# Designing a minibinder for the molybdopterin synthase catalytic subunit

The target is the catalytic subunit of bacterial molybdopterin synthase, an enzyme of molybdenum cofactor biosynthesis.

Target sequence: MSNFIISPQPIEDIDIIAKVSTRQSGGYVIFDGRVRDHNENRDVTHLQYQAYEALAVKEGDRIIAEAFDKFNIHKVFCAHRTGDLQIGDSAVRLIVGAKHRGTAFDACEYIIDELKIRVPIWKNEHYTDGSSGWVECHECSKHAHHHKES

The site includes a helix bearing Ala54, Leu55, Lys58, Glu59 and Arg62, further helical residues Ile117, Arg118 and Cys140, strand residues Trp122 and Trp134, and loop residues Tyr52, Pro120, Val135 and Glu136.

Starting binder: ENPKLEQFKIMLERALKRLEREKENDDGYDEEYLRDLEEYVEELKRKIEEEEEKLRRRRERRR

Predicted structure:
Amino acid sequence: MSNFIISPQPIEDIDIIAKVSTRQSGGYVIFDGRVRDHNENRDVTHLQYQAYEALAVKEGDRIIAEAFDKFNIHKVFCAHRTGDLQIGDSAVRLIVGAKHRGTAFDACEYIIDELKIRVPIWKNEHYTDGSSGWVECHECSKHAHHHKES
Amino acid sequence: ENPKLEQFKIMLERALKRLEREKENDDGYDEEYLRDLEEYVEELKRKIEEEEEKLRRRRERRR
Repeated sequence: MSNFIISPQPIEDIDIIAKVSTRQSGGYVIFDGRVRDHNENRDVTHLQYQAYEALAVKEGDRIIAEAFDKFNIHKVFCAHRTGDLQIGDSAVRLIVGAKHRGTAFDACEYIIDELKIRVPIWKNEHYTDGSSGWVECHECSKHAHHHKES
Repeated sequence: ENPKLEQFKIMLERALKRLEREKENDDGYDEEYLRDLEEYVEELKRKIEEEEEKLRRRRERRR
């Protein structure tokens, strides 16, 4: 029933297009957030994601319901990866289907922005010098509170 | 300087604000959501205490 899942398994294997295919949609937008090899001029070797899964799923579903209320969209599916990720692995994959591409883009942006602010997921980055450090979750910090108005 | 501790504190602050907002919503607040959110708040508090304990052990001893 949930349009948002937490997966400890690679999410690249999920056929997200099949999950949202409908003859009603004329446009699909995919956001595929992957682990990069850099963060703030430091070389990243791998990432760990943790989630408070029960609340994360509920919060994700609330965000998606808001998107259905705000945008004329047909289908949404989103998966967020947990556990140990390597460079290039997908951390999050979101697909939105709508009649028109502009609506699909707007909804996709809304969902991703809200997920980063509201969903209880946190990460720990590991760097090439052997250190692991606090990564400011720019979306989890005061930045979103400052820019987003409810 | 403990980035994990700072992250947990930020998450706790946001969770507490969210909890307060949900308690003020009389029109159809979700009991299960509130319970899960309260449990999450308590989990964050435990994580913070654990990280503070680790810092205290390091300071007390190794010079």

This 63-residue minibinder, which the model cannot place reliably on the target, is our first working design. Every mutation is made in the binder, and each mutant is compared with the current working design. All structures and effects here are computed, not measured, and real binding may differ.

## Tyrosine 33 to leucine, leucine 37 to phenylalanine

What happens when two positions in helix 2 trade aromatic and aliphatic character?

Prediction: Affinity is expected to stay about the same. Neither version docks convincingly, so there are no dependable contacts to compare.

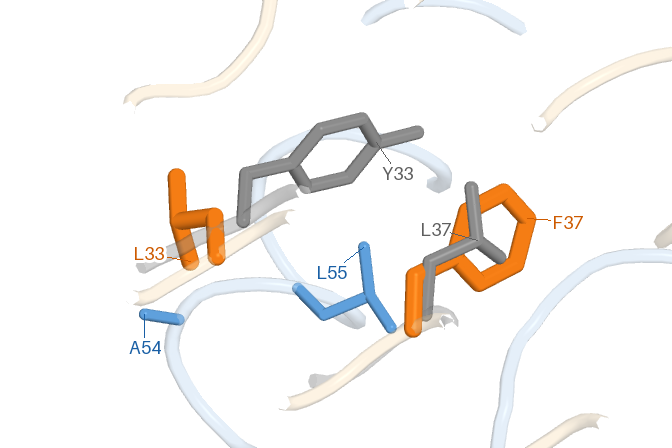
Tyrosine 33 to leucine and leucine 37 to phenylalanine near target Ala54 and Leu55, with the old binder overlaid on the new pose, old side chains gray, new ones orange and target residues blue. The close-ups each come from a single predicted structure, whose polar contacts are dashed; some don't hold up in repeat predictions, and the text doesn't count them.

## Glutamate 32 to aspartate

Does shortening an acid in helix 2 matter?

Prediction: Binding is predicted to change little. Asp32 grazes the target's Lys58, but the mutation is not kept.

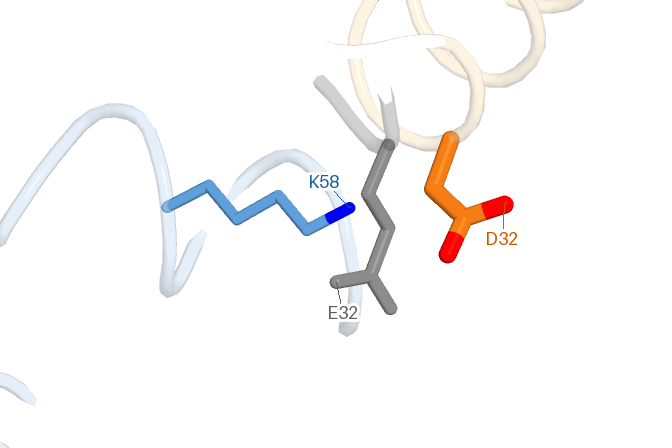
Glutamate 32 to aspartate beside target Lys58.

## Arginine 14 to lysine, glutamate 32 to glutamine

What about exchanging bases in helix 1 while neutralizing that acid?

Prediction: The pair is expected neither to help nor to hurt. The binder's placement remains uncertain.

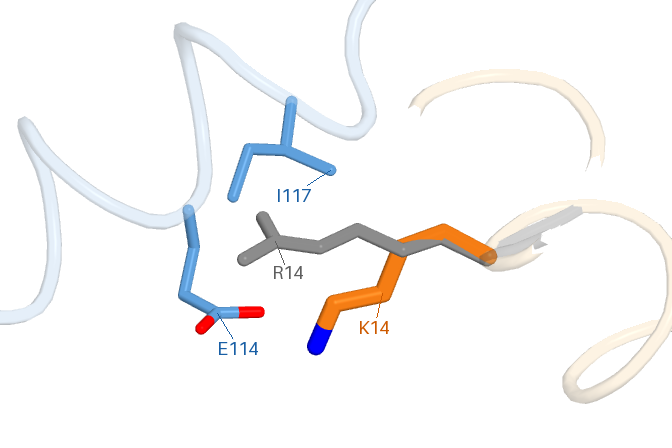
Arginine 14 to lysine near target Glu114 and Ile117, with the old binder overlaid on the new pose.

## Glutamate 6 to lysine, tyrosine 33 to proline

How does a charge reversal in helix 1 combine with proline in helix 2?

Prediction: These mutations are expected to hurt. Proline may disturb the helix, though there are no reliable contacts to settle the cause.

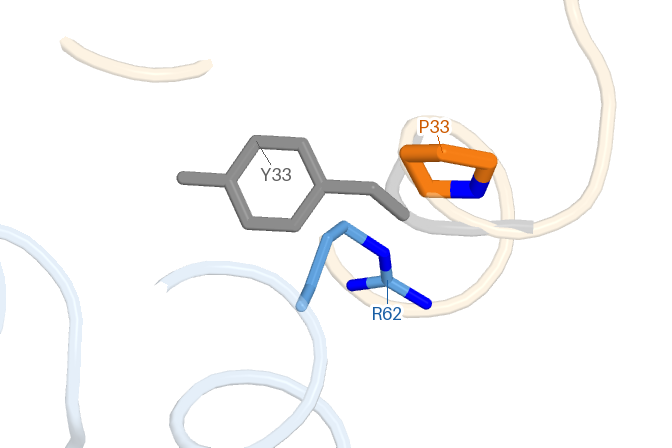
Tyrosine 33 to proline near target Arg62, with the old binder overlaid on the new pose.

## Arginine 18 to lysine, tyrosine 33 to leucine

How does Leu33 fare alongside a lysine in helix 1?

Prediction: This mutant is predicted to diminish binding. It also lacks a settled position, leaving the loss unexplained. The starting sequence remains the working design.

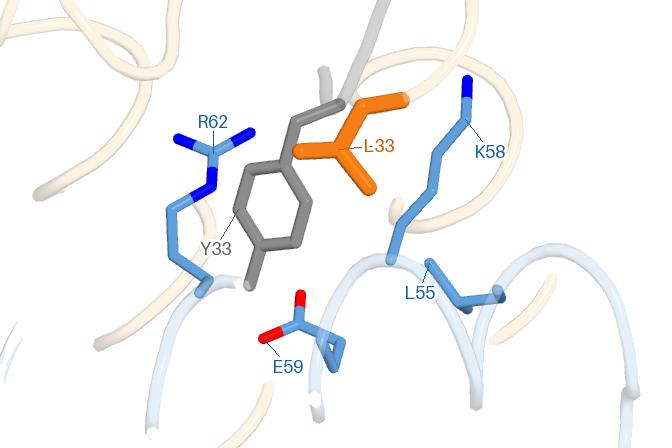
Tyrosine 33 to leucine beside target Leu55, Lys58, Glu59 and Arg62.

## Glutamate 6 to arginine, glutamate 39 to asparagine, glutamate 43 to phenylalanine

What follows from replacing three acids across the two helices?

Prediction: The combination is expected to enhance affinity, and it becomes the working design. The binder now takes a defined position. Phe43 lies against the target's Tyr52 and Trp122, Asn39 brushes Tyr52, and Arg6 has no consistent partner. A phenyl ring plausibly suits this aromatic patch better than a carboxylate, but the three mutations share the credit.

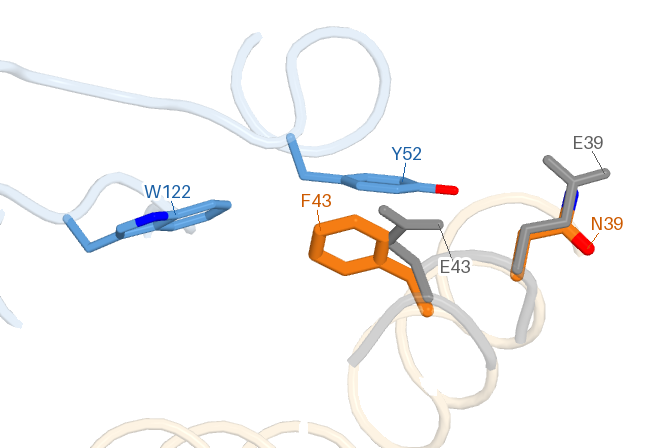
Glutamate 43 to phenylalanine and glutamate 39 to asparagine beside target Tyr52 and Trp122.

## Arginine 14 to glutamate, phenylalanine 43 to tyrosine

What if position 14 reverses charge and ring 43 gains a hydroxyl?

Prediction: Affinity is expected to fall. Tyr43 retains the target's Tyr52 and Trp122, and Glu14, like the arginine, only skims target Ile117. The binder shifts and its Gln7 meets target Glu136. These contacts do not account for the decline.

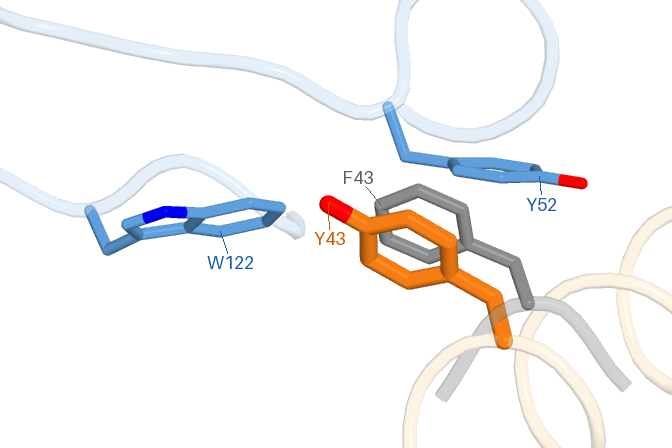
Phenylalanine 43 to tyrosine beside target Tyr52 and Trp122.

## Arginine 14 to alanine

What does trimming position 14 do on its own?

Prediction: It is expected to reduce affinity. The faint contact with target Ile117 persists, but the binder moves. Arginine's length or charge may help set the orientation, which could also bear on the Glu14 result.

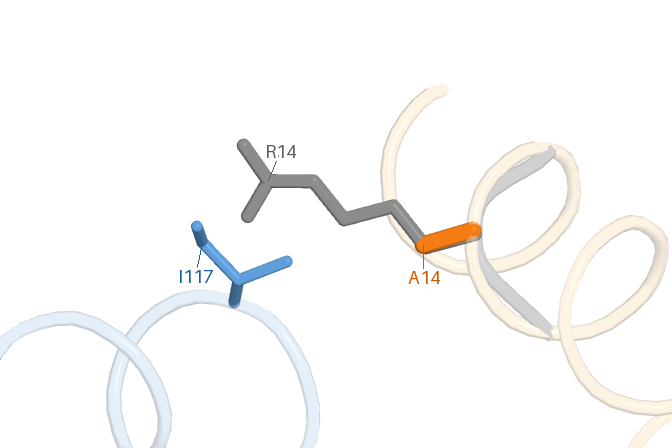
Arginine 14 to alanine near target Ile117, with the old binder overlaid on the new pose.

## Arginine 18 to valine

How does a short, branched residue do one turn along helix 1?

Prediction: Predicted binding is roughly unchanged, and the working design keeps its arginine. Arg18 rests against target Glu59 and forms a salt bridge with it, whereas valine hardly reaches it. As the binder shifts, its Arg14 hydrogen bonds to the backbone of target Ile117 and its Leu37 meets target Leu55, perhaps compensating.

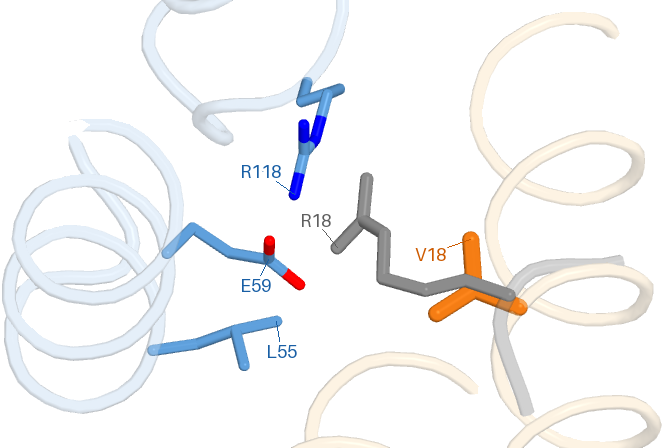
Arginine 18 to valine near target Leu55, Glu59 and Arg118.

## Glutamate 22 to aspartate, tyrosine 40 to alanine

What comes of shortening one side chain in each helix?

Prediction: The pair is expected to hurt severely, and the model can no longer place the binder. In the working design, Glu22 forms a salt bridge with target Arg62, while Tyr40 covers target Tyr52, Leu55 and Pro120. Alanine cannot fill that space and aspartate has less reach, so either could contribute.

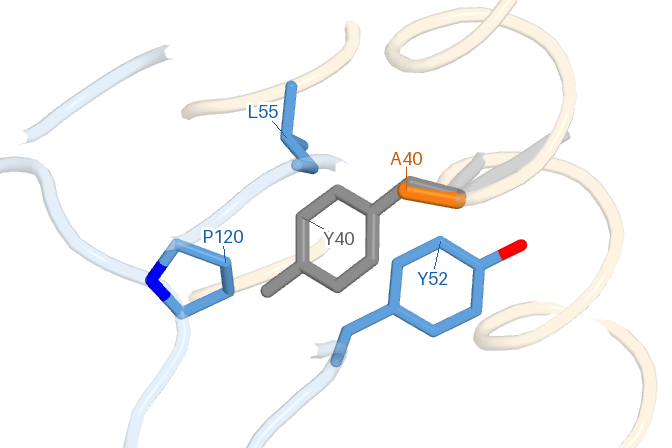
Glutamate 22 to aspartate and tyrosine 40 to alanine form this mutant, overlaid on the earlier pose to show position 40 near target Tyr52, Leu55 and Pro120.

## Aspartate 36 to isoleucine

How does a hydrocarbon compare with an acid here in helix 2?

Prediction: Isoleucine is predicted to boost binding and joins the working design. Asp36 pairs with target Lys58, whereas Ile36 nestles against Ala54, Leu55 and Lys58. The binder's loop residue Asp30 picks up a salt bridge to that lysine, and its Leu37 gains target Leu55. Giving up a salt bridge can apparently pay when nonpolar surface is covered and another acid meets the charge.

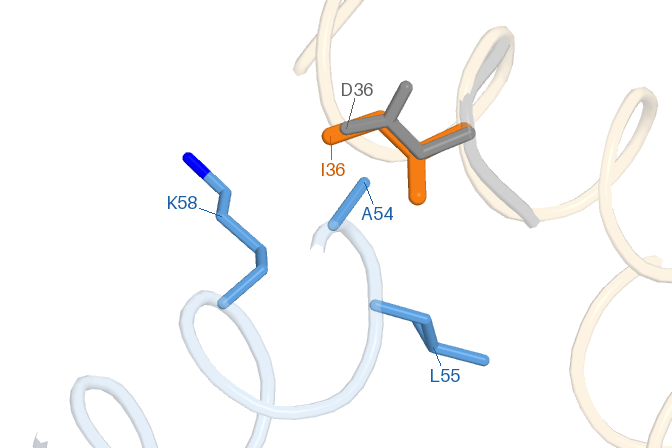
Aspartate 36 to isoleucine beside target Ala54, Leu55 and Lys58.

## Methionine 11 to glutamine

What does a polar residue of similar length do in helix 1?

Prediction: This mutation is expected to reduce affinity. Met11 leans on the target's Trp122, but Gln11 makes no lasting contact. The likely cost is an interaction lost with nothing in its place.

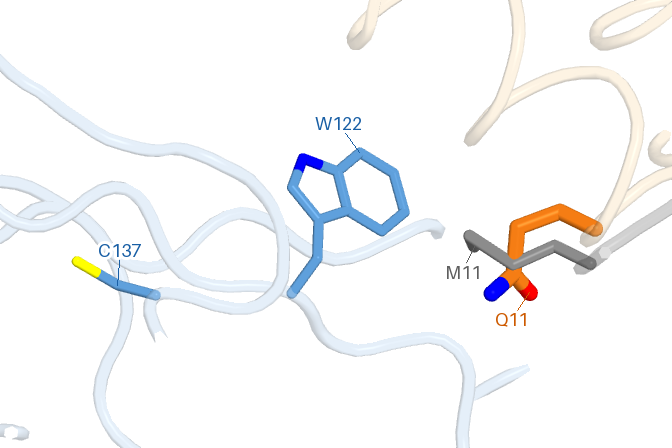
Methionine 11 to glutamine near target Trp122 and Cys137.

## Glutamate 32 to phenylalanine, tyrosine 40 to tryptophan

What do two larger side chains do for helix 2?

Prediction: They are predicted to diminish binding sharply. Glu32's salt bridge to target Lys58 disappears, and Phe32 finds no steady partner. Trp40 keeps tyrosine's contacts and adds target Trp122, but the binder shifts. Its Phe8 also reaches Trp122, while its Arg18 leaves target Arg62 and bonds to the backbone of Arg118. The lost charge pair or the bulkier ring may outweigh these gains.

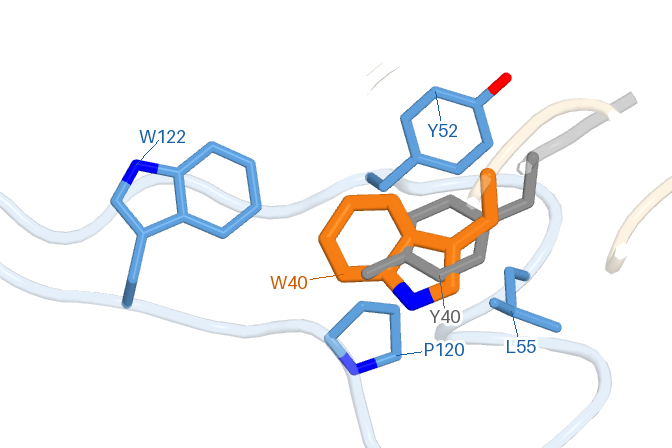
Tyrosine 40 to tryptophan beside target Tyr52, Leu55, Pro120 and Trp122.

## Proline 3 to valine, methionine 11 to aspartate

What happens with valine near the start of helix 1 and an acid at 11?

Prediction: Together they are expected to help, and both are carried forward. Val3 contacts target Trp134, where proline had no regular partner. Asp11 replaces methionine's packing with a hydrogen bond to target Trp122, something glutamine did not provide. The binder's Phe8 gains both tryptophans and its Arg6 pairs with target Glu136, although its Phe43 loses Trp122. Helix 1 seems better seated, but neither mutation is tested alone.

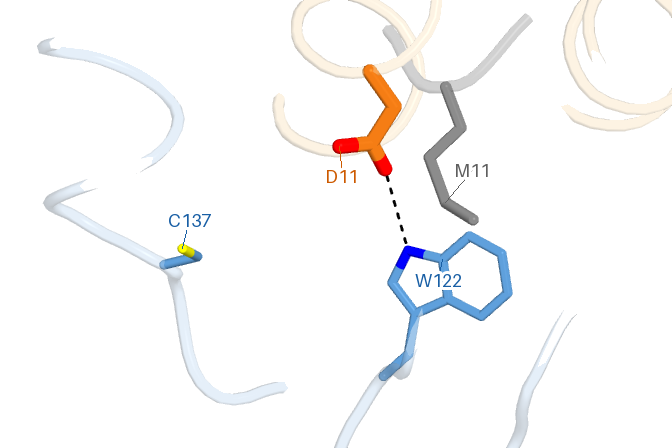
Methionine 11 to aspartate near target Trp122 and Cys137.

## Leucine 37 to valine

Does one carbon fewer matter at this helix 2 position?

Prediction: Little change in affinity is expected, so leucine stays. Valine loosens the contact with target Leu55, while the binder's Arg18 gains packing against target Glu59 and a hydrogen bond to the Arg118 backbone. These effects may cancel.

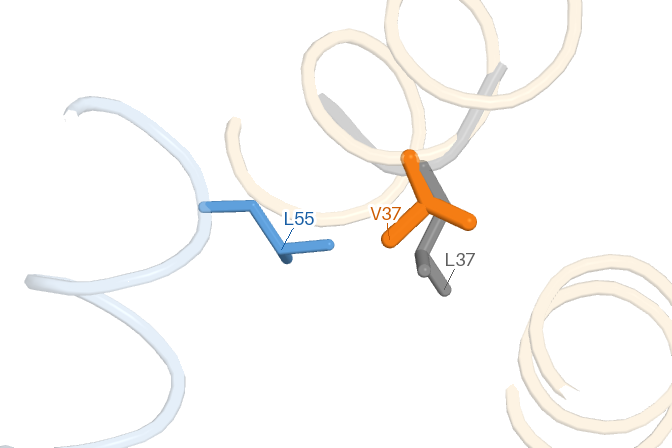
Leucine 37 to valine beside target Leu55.

## Arginine 18 to lysine, tyrosine 40 to asparagine

How does another base at 18 combine with a small amide at 40?

Prediction: A large drop in affinity is expected, and the docking becomes unreliable. Arg18 sits near the target's like-charged Arg62 and Arg118, and lysine keeps that charge. Tyr40 now spans target Tyr52, Leu55, Pro120 and Trp122. Since valine was tolerated at 18 earlier, losing the ring is the likelier cause, though it is not isolated.

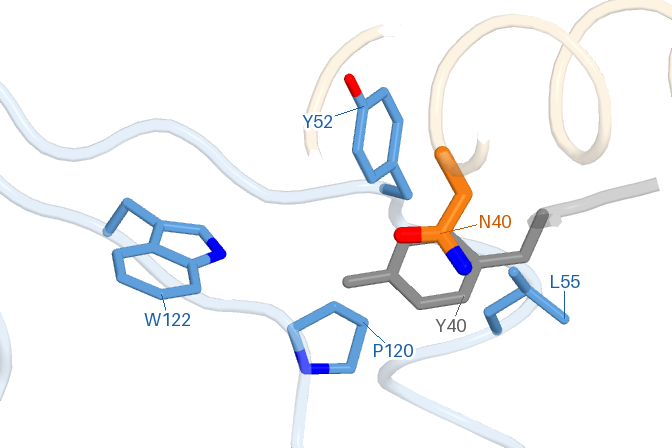
Tyrosine 40 to asparagine near target Tyr52, Leu55, Pro120 and Trp122.

## Phenylalanine 8 to leucine

How does leucine compare with a ring in helix 1?

Prediction: The swap is predicted to diminish binding. Phe8 touches both Trp122 and Trp134 on the target, while Leu8 keeps only Trp134. Spanning the two probably takes the broader side chain.

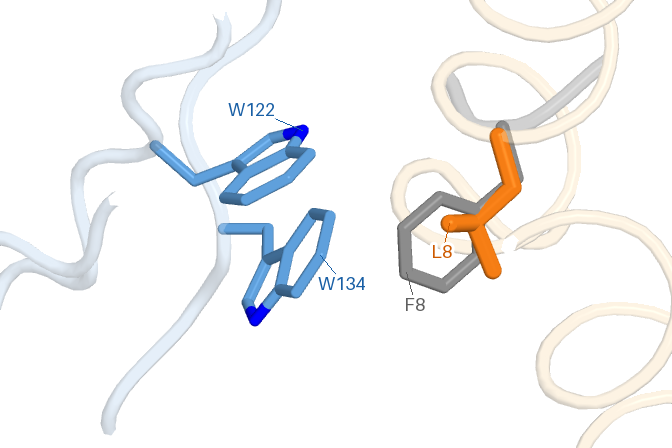
Phenylalanine 8 to leucine beside target Trp122 and Trp134.

## Lysine 4 to phenylalanine, arginine 14 to leucine

What if two bases in helix 1 become hydrophobic?

Prediction: Expect affinity to fall steeply in the model. Phe4 contacts target Trp134, as lysine already does. Leu14 cannot make arginine's hydrogen bond to the backbone of target Ile117. The binder's Arg6 also loses target Glu136, and its Phe8 loses Trp134. This fits a role for Arg14 in positioning the helix, though Phe4 may share the blame.

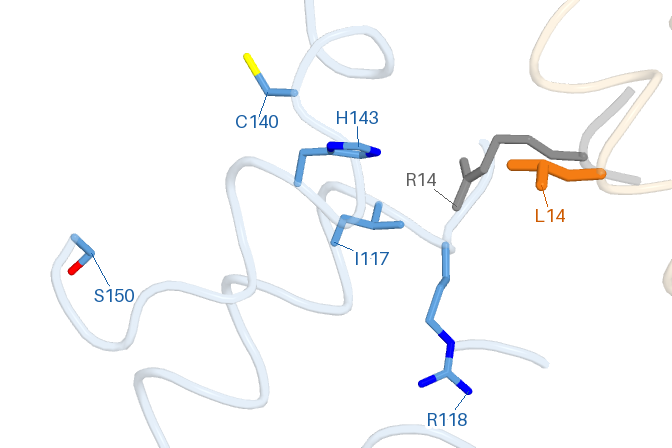
Arginine 14 to leucine near target Ile117, Arg118 and Cys140.

## Glutamine 7 to isoleucine, asparagine 25 to lysine

What results from a branched hydrocarbon in helix 1 and a base in the loop?

Prediction: The pair is expected to enhance affinity and is kept. Gln7's hydrogen bond to the backbone of target Cys137 gives way to Ile7 packing against Trp134 and Glu136. The binder's Arg18 gains packing and a backbone hydrogen bond with target Arg118. Lys25, replacing an asparagine with no stable contact, lies near target Arg62, a potentially repulsive neighbor. Ile7 therefore seems the likelier contributor, though the two are not separated.

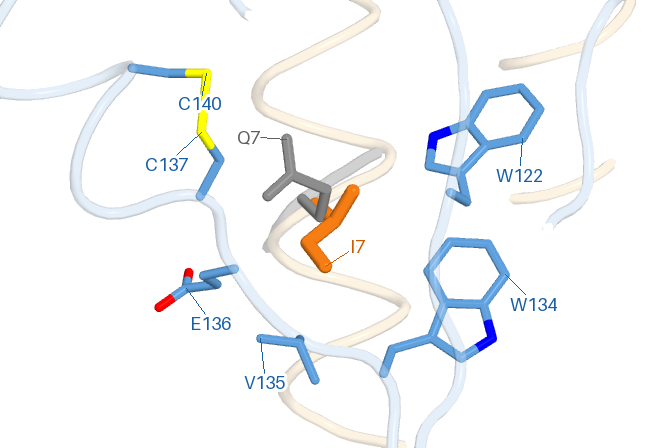
Glutamine 7 to isoleucine near target Trp134, Glu136 and Cys137.

## The final design

This last mutant is the best overall, with a confidently modelled interface and far better predicted binding than the start.

Final binder: ENVKLRIFKIDLERALKRLEREKEKDDGYDEEYLRILENYVEFLKRKIEEEEEKLRRRRERRR

It carries Val3, Arg6, Ile7, Asp11, Lys25, Ile36, Asn39 and Phe43.

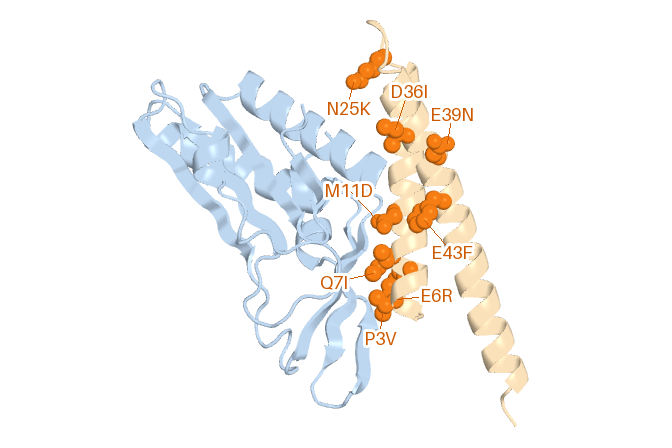
The final complex, with the target pale blue, the binder pale orange and side chains that differ from the start as orange spheres.

## What this target wants

The predictions favor covering two nonpolar patches. From helix 1, Val3, Lys4, Ile7 and Phe8 surround the target's Trp134. The ring at 8 also reaches target Trp122, to which Asp11 hydrogen bonds. From helix 2, Tyr40 and Phe43 cover target Tyr52 and Trp122, with Tyr40 extending to Leu55 and Pro120. The binder's Tyr33, Ile36 and Leu37 gather around target Leu55, and Tyr33 also hydrogen bonds to target Glu59.

Around these patches, the model favors complementary charges: binder Asp30 and Glu32 for target Lys58, Glu22 for target Arg62, Arg6 for target Glu136 and Arg18 for target Glu59. Positions 18 and 37 each tolerate valine. Arg14 appears worth keeping, despite having no steady contact in the final model.

The predictions argue against leucine at 8, glutamine at 11 and alanine at 14. Every mutant that replaces Tyr40, whether with a smaller or a larger residue, is expected to bind far worse, although each also carries a second mutation.